# Mutating a nanobody against a barstar domain protein

The target was a barstar (barnase inhibitor) domain-containing protein from an unclassified Olsenella.

Target sequence, possibly a single domain of the protein: MKKVELRESALGGPEELHALLARELGFPTYYGGNLSALADCLEELAAPTRITLEQDGSRRGDGSWFDRARAVIERSGIQNPTLEVVIHA

Starting nanobody, numbered sequentially along the chain: QVQLVESGGGSAQPGGSLRLSCAVSGSITNLRRVGWFRQAPGKQRELVARIRVADGKTNYADSVKGRFTISRDNGWNTVYLQSNSLKPEDSAVYYCNVELYDAESDELLDYWGQGTQVTVSS

All structures and binding outcomes here were predicted by computer, and none was measured.

## Step 1: Arg50 to lysine

The first mutation put lysine in place of Arg50 in the nanobody's CDR2. The arginine lay against the target's Glu43, formed a salt bridge with it and hydrogen-bonded to Gln79. Predicted affinity was higher, and the variant became the running best.

Lysine kept both polar interactions without the packing, while the binder's Arg32 no longer sat near the target's Arg75 or packed against Ser36. Relief of charge repulsion may have contributed to the gain.

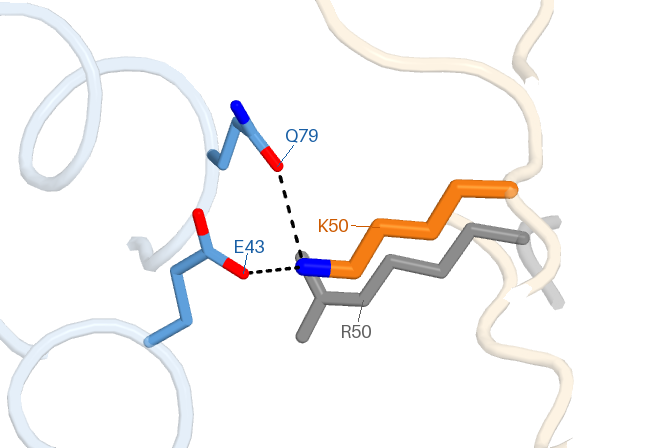
Lysine (orange) in place of Arg50 (gray), with the target's Glu43 and Gln79 in blue. Throughout, dashed lines are the polar contacts of just the one model drawn; the text counts only contacts that most of the models share.

## Step 2: Leu108 to glycine

Next came glycine in place of Leu108, a CDR3 residue resting against Ser36, Val72 and Arg75 on the target's helices. The variant was predicted to bind far worse, and the model could not place it reliably. Glycine probably left the surface around Val72 uncovered and may also have loosened the loop.

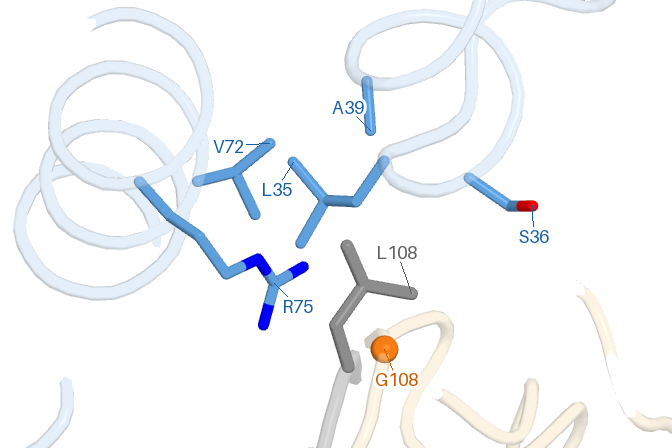
Glycine in place of Leu108, beside the target's Leu35, Ser36, Ala39, Val72 and Arg75.

## Step 3: Leu108 to arginine

Arginine in place of Leu108 brought a long, charged side chain to the same patch of Ser36, Val72 and Arg75. By the model, this nanobody was much less likely to bind. No dependable complex emerged, but a positive charge would plausibly be unwelcome between the target's nonpolar Val72 and positive Arg75.

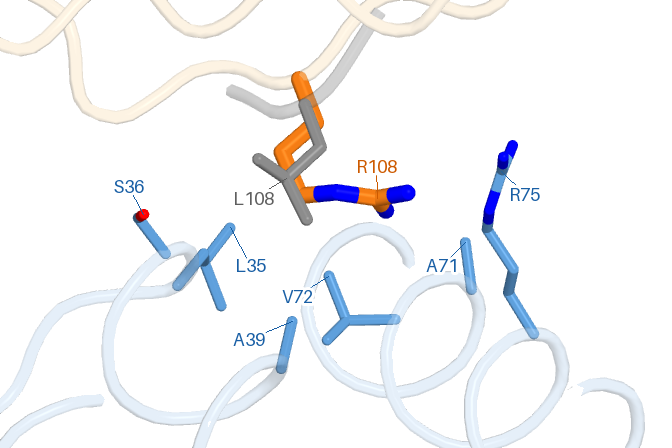
Arginine in place of Leu108, with target residues including Ser36, Val72 and Arg75.

## Step 4: Tyr101 to aspartate

This step put aspartate in place of Tyr101, which reached from CDR3 to lie against the target's Asn34 and Ser36. Predicted affinity was about the same, and the running best kept its tyrosine.

The aspartate hydrogen-bonded to Ser36. Among other shifts, the binder's Arg32 gained a salt bridge to Glu43 but lost its bond to the Ser36 backbone, and Arg52 lost its bridge to Asp40. The gains and losses may have roughly cancelled.

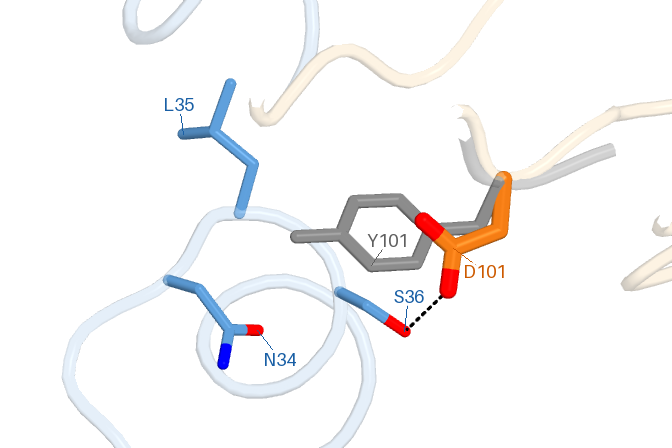
Aspartate in place of Tyr101, near the target's Asn34, Leu35 and Ser36.

## Step 5: Tyr101 to glutamine

Glutamine in place of Tyr101 offered a neutral amide where the ring had met Asn34 and Ser36. The modelled interaction got much weaker.

Glutamine both touched Ser36 and hydrogen-bonded to it, and the binder's Leu108 traded contact with Arg75 for Leu35, as it had in the aspartate variant. These contacts did not explain why glutamine fared so much worse.

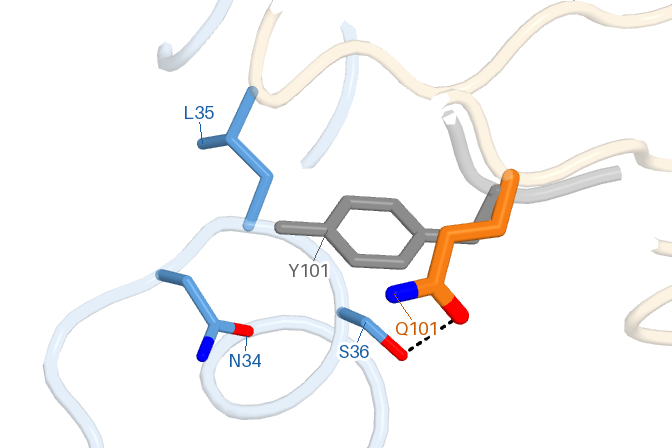
Glutamine in place of Tyr101, near the target's Asn34, Leu35 and Ser36.

## Step 6: Arg32 to isoleucine

In CDR1, isoleucine went in place of Arg32, which had hydrogen-bonded to the side chain and backbone of the target's Ser36 and paired with Asp40. The mutation was expected to hurt badly.

Isoleucine only grazed Ser36. The neighbouring Arg33 picked up a salt bridge to Asp40, but apparently could not compensate. A short hydrocarbon lacks arginine's reach and hydrogen-bond donors, so more than charge was probably at stake.

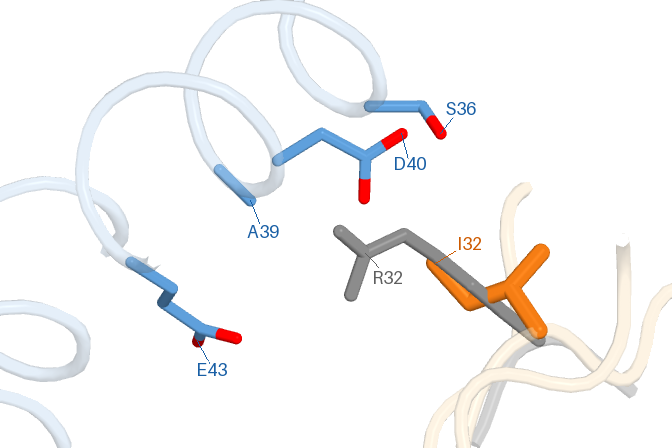
Isoleucine in place of Arg32, facing the target's Ser36, Ala39, Asp40 and Glu43.

## Step 7: Leu108 to glutamine

Glutamine in place of Leu108 set a polar group of similar size where leucine had touched Ser36, Val72 and Arg75. Predicted affinity was lower, though the drop was smaller than with glycine or arginine.

Glutamine hydrogen-bonded to the target's Arg75, and the binder's Glu99 gained a bond to Gln79. The leucine's packing was gone, however, and the new polar contacts seemed not to repay its loss.

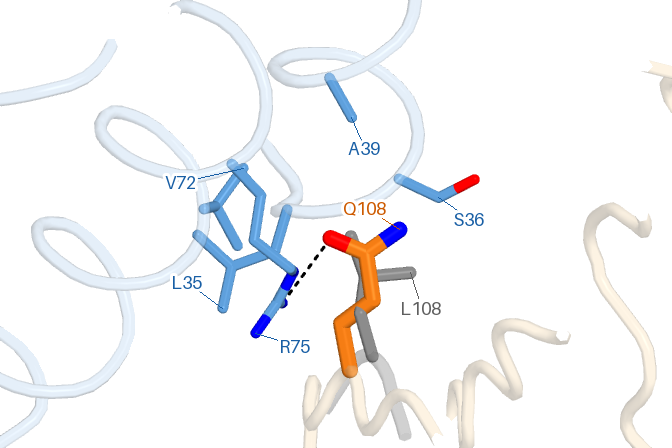
Glutamine in place of Leu108, with the target's Leu35, Ser36, Ala39, Val72 and Arg75.

## Step 8: Asp106 to glutamate

Glutamate went in place of Asp106 in CDR3. The aspartate nestled against the target's Asn34 and Leu35 and hydrogen-bonded to the Leu35 backbone. The variant was predicted to bind far worse, with no trustworthy bound arrangement.

Since the charge was unchanged, geometry was the likely problem. A backbone partner has little freedom to adjust, and an extra methylene can carry a carboxylate out of position.

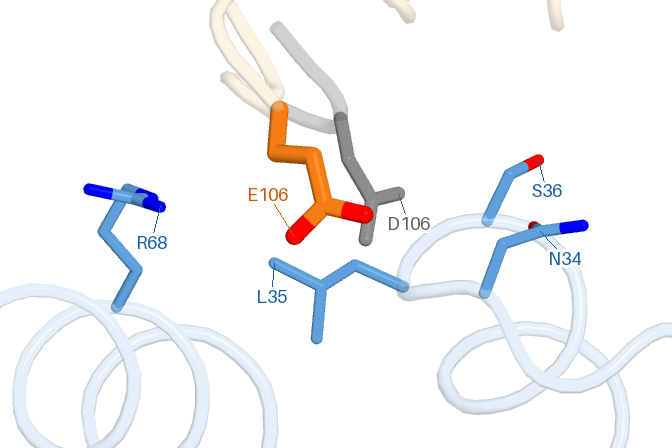
Glutamate in place of Asp106, with the target's Asn34, Leu35, Ser36 and Arg68.

## Step 9: Asp106 to histidine

Histidine in place of Asp106 exchanged the carboxylate at the target's Asn34 and Leu35 for a ring. Binding became much less likely, by the model, and the nanobody's placement was uncertain. The bulkier, mostly neutral imidazole presumably could not reproduce aspartate's close approach to the backbone.

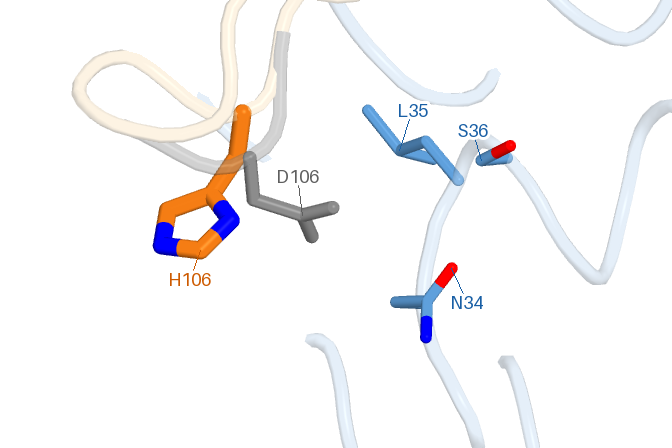
Histidine in place of Asp106, beside the target's Asn34, Leu35 and Ser36.

## Step 10: Ser105 to glycine and Asp110 to phenylalanine

Two CDR3 mutations came together: glycine in place of Ser105, which only brushed the target's Arg68, and phenylalanine in place of Asp110, which lay against Arg75 in a salt bridge. Predicted affinity was far lower.

The model settled on no reliable complex. Losing the salt bridge was a plausible cause, as was a more flexible loop, but the two effects could not be separated.

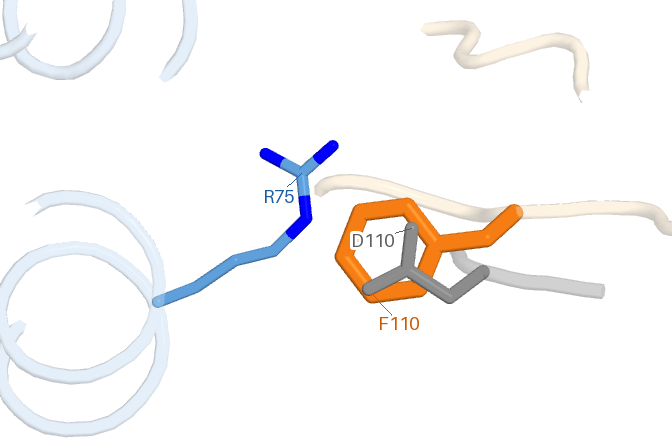
Phenylalanine in place of Asp110, next to the target's Arg75.

## Step 11: Arg33 to histidine

Histidine went in place of Arg33, a CDR1 residue that made only glancing contact with the target's Arg75 and Gln79 in the running best. The modelled interaction got weaker.

Histidine hydrogen-bonded to Glu43, but in CDR2 Arg52 switched from Asp40 to Glu43 and Lys57 lost its bridge to Glu44. The binder's Leu108 also came away from Arg75. These indirect changes may have outweighed the new bond.

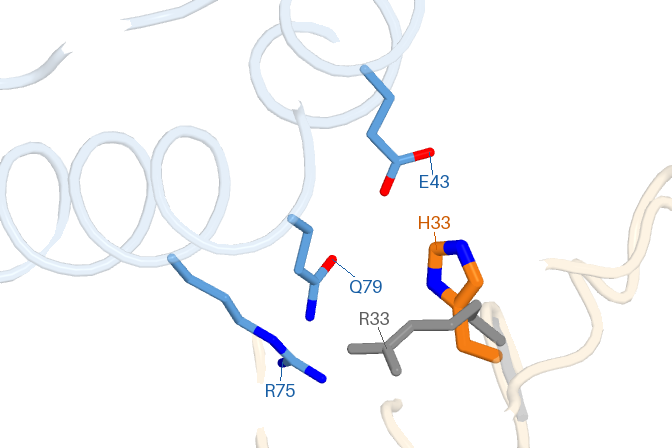
Histidine in place of Arg33, with the target's Glu43, Arg75 and Gln79.

## Step 12: Leu108 to proline

Proline was tried in place of Leu108, at the contact with the target's Ser36, Val72 and Arg75. It was expected to hurt severely, and gave no credible bound structure. Proline has little reach and restricts the backbone, so it may have both removed packing and distorted CDR3.

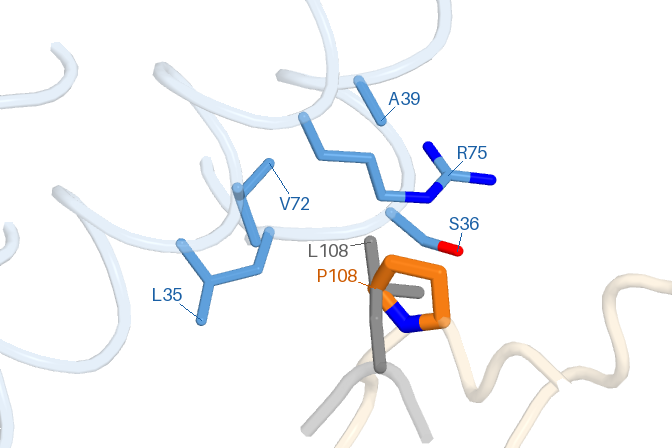
Proline in place of Leu108, near the target's Leu35, Ser36, Ala39, Val72 and Arg75.

## Step 13: Arg32 to tyrosine and Asp106 to methionine

This step combined tyrosine in place of Arg32 with methionine in place of Asp106. The arginine had engaged the target's Ser36 and Asp40, and the aspartate Asn34 and Leu35. The pair was predicted to bind far worse.

The complex was too uncertain to read contacts from. Both original residues had hydrogen-bonded to the target's backbone, and losing either might have been enough.

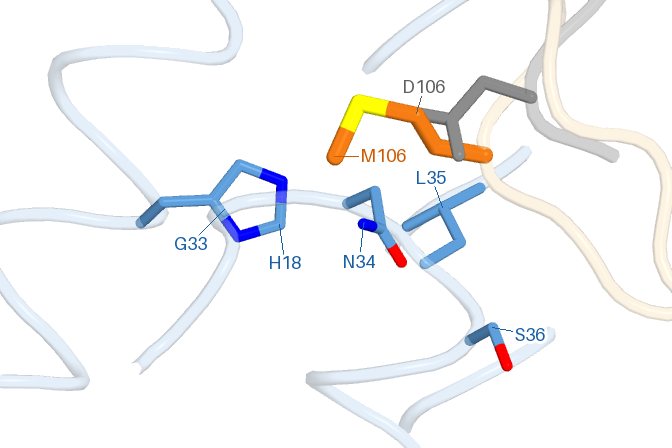
Methionine in place of Asp106, with the variant laid onto the earlier design's pose near the target's His18, Gly33, Asn34, Leu35 and Ser36.

## Step 14: Arg33 to glutamine

Glutamine went in place of Arg33, which still only skimmed the target's Arg75 and Gln79. By the model, the variant was more likely to bind, and Gln33 joined Lys50 in the running best.

Glutamine hydrogen-bonded to Gln79 and, unlike histidine, left the CDR2 salt bridges intact, which probably accounted for the difference. The binder's Arg32 moved near Arg75 again, so that repulsion appeared tolerable.

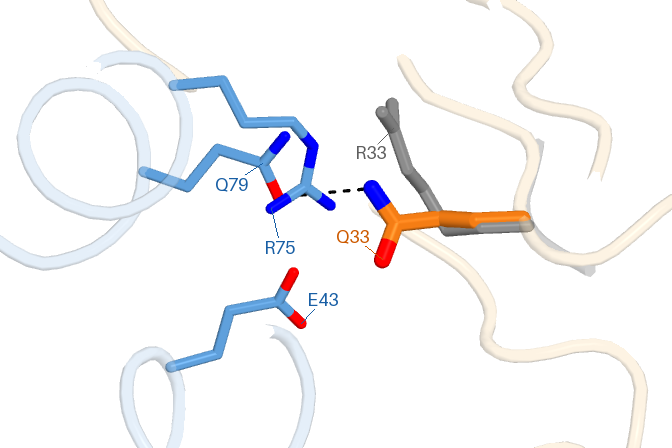
Glutamine in place of Arg33, with the target's Glu43, Arg75 and Gln79.

## Step 15: Asp106 to serine

Serine in place of Asp106 put a small hydroxyl where the carboxylate had met Asn34 and the Leu35 backbone. Predicted affinity fell steeply.

Serine made only marginal contact with the target's Leu35 and Arg68, and the backbone bond disappeared. The binder's Arg32 also lost its bond to the Ser36 backbone, and Leu108 its contact with Arg75, suggesting that aspartate helped seat the surrounding interface.

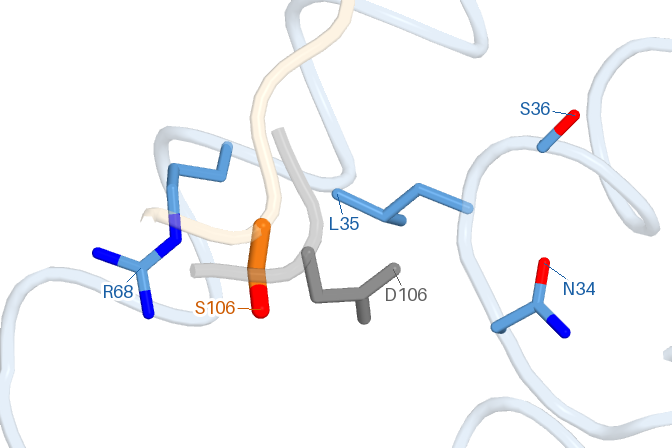
Serine in place of Asp106, with the target's Asn34, Leu35, Ser36 and Arg68.

## Step 16: Arg52 to lysine and Leu108 to methionine

Lysine in place of Arg52 came together with methionine in place of Leu108. The arginine had bridged to the target's Asp40 and Glu44, while the leucine lay against Ser36, Val72 and Arg75. The modelled interaction got stronger, and both mutations entered the running best.

Lys52 paired with Asp40 and Glu43, and Met108 covered Ser36 and Val72. The binder's Asp110 gained packing against Arg75, while Glu107 left Arg68. Flexible, nonpolar methionine may have fitted the patch better, though this step alone could not assign credit.

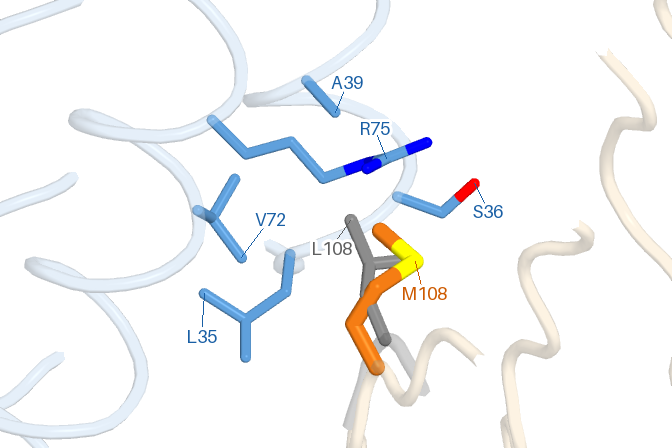
Methionine in place of Leu108, with the target's Leu35, Ser36, Ala39, Val72 and Arg75.

## Step 17: Lys52 to arginine

With Met108 retained, arginine returned in place of Lys52, the partner of the target's Asp40 and Glu43. Predicted affinity was essentially unchanged, and the running best kept lysine.

Arginine again bridged to Asp40 and Glu44, so either positive residue seemed to suit this acidic stretch. That pointed to methionine as the likely source of the previous gain.

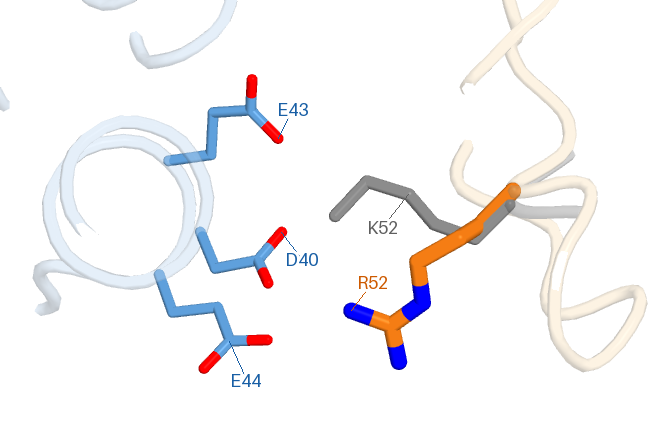
Arginine in place of Lys52, facing the target's Asp40, Glu43 and Glu44.

## Step 18: Asp106 to leucine

Leucine in place of Asp106 presented a similarly branched but nonpolar side chain to the target's Asn34 and Leu35. The variant was predicted to bind much worse.

Leucine scarcely reached Leu35 and Arg68, although the binder's Met108 gained contact with Leu35. Its side chain cannot accept a hydrogen bond, so shape alone was apparently insufficient.

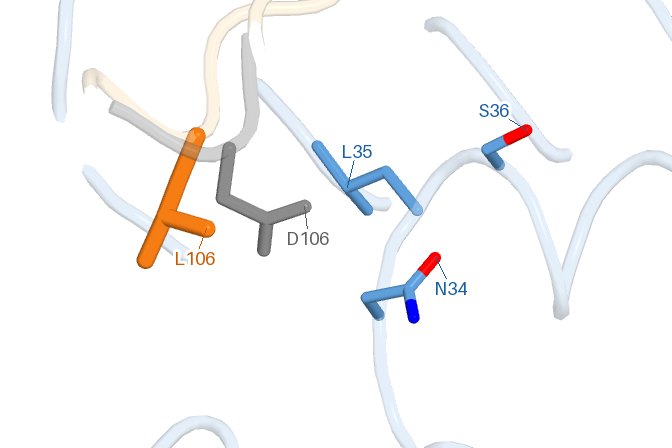
Leucine in place of Asp106, beside the target's Asn34, Leu35 and Ser36.

## The best design and what the predictions favored

The best design came from step 16 and carried Gln33, Lys50, Lys52 and Met108. It was predicted to bind far better than the starting nanobody, with a confidently modelled interface.

Its sequence: QVQLVESGGGSAQPGGSLRLSCAVSGSITNLRQVGWFRQAPGKQRELVAKIKVADGKTNYADSVKGRFTISRDNGWNTVYLQSNSLKPEDSAVYYCNVELYDAESDEMLDYWGQGTQVTVSS

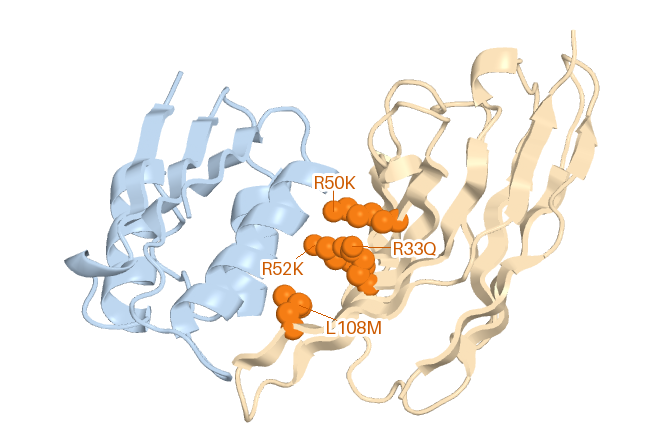
The whole final complex, with the target pale blue, the binder pale orange and side chains that differ from the start as orange spheres.

The predictions favored positive side chains facing the target's acidic helix: Arg32, which also hydrogen-bonded to Ser36, lysine at binder position 50, and either lysine or arginine at 52. At 33 they preferred a neutral glutamine bonded to the target's Gln79. The binder's Glu99 and Asp110 paired with Arg75, and framework residues Phe37 and Leu47 lay against Gln79, though none of these was mutated alone.

In CDR3, the predictions favored aspartate at 106, bonded to the Leu35 backbone, and a sizeable nonpolar residue at 108 against Ser36 and Val72, with methionine apparently ahead of leucine. Position 101 accepted tyrosine or aspartate. They argued against every replacement tried for Asp106, against glycine, proline, arginine or glutamine at 108, and against isoleucine at 32, histidine at 33 and glutamine at 101.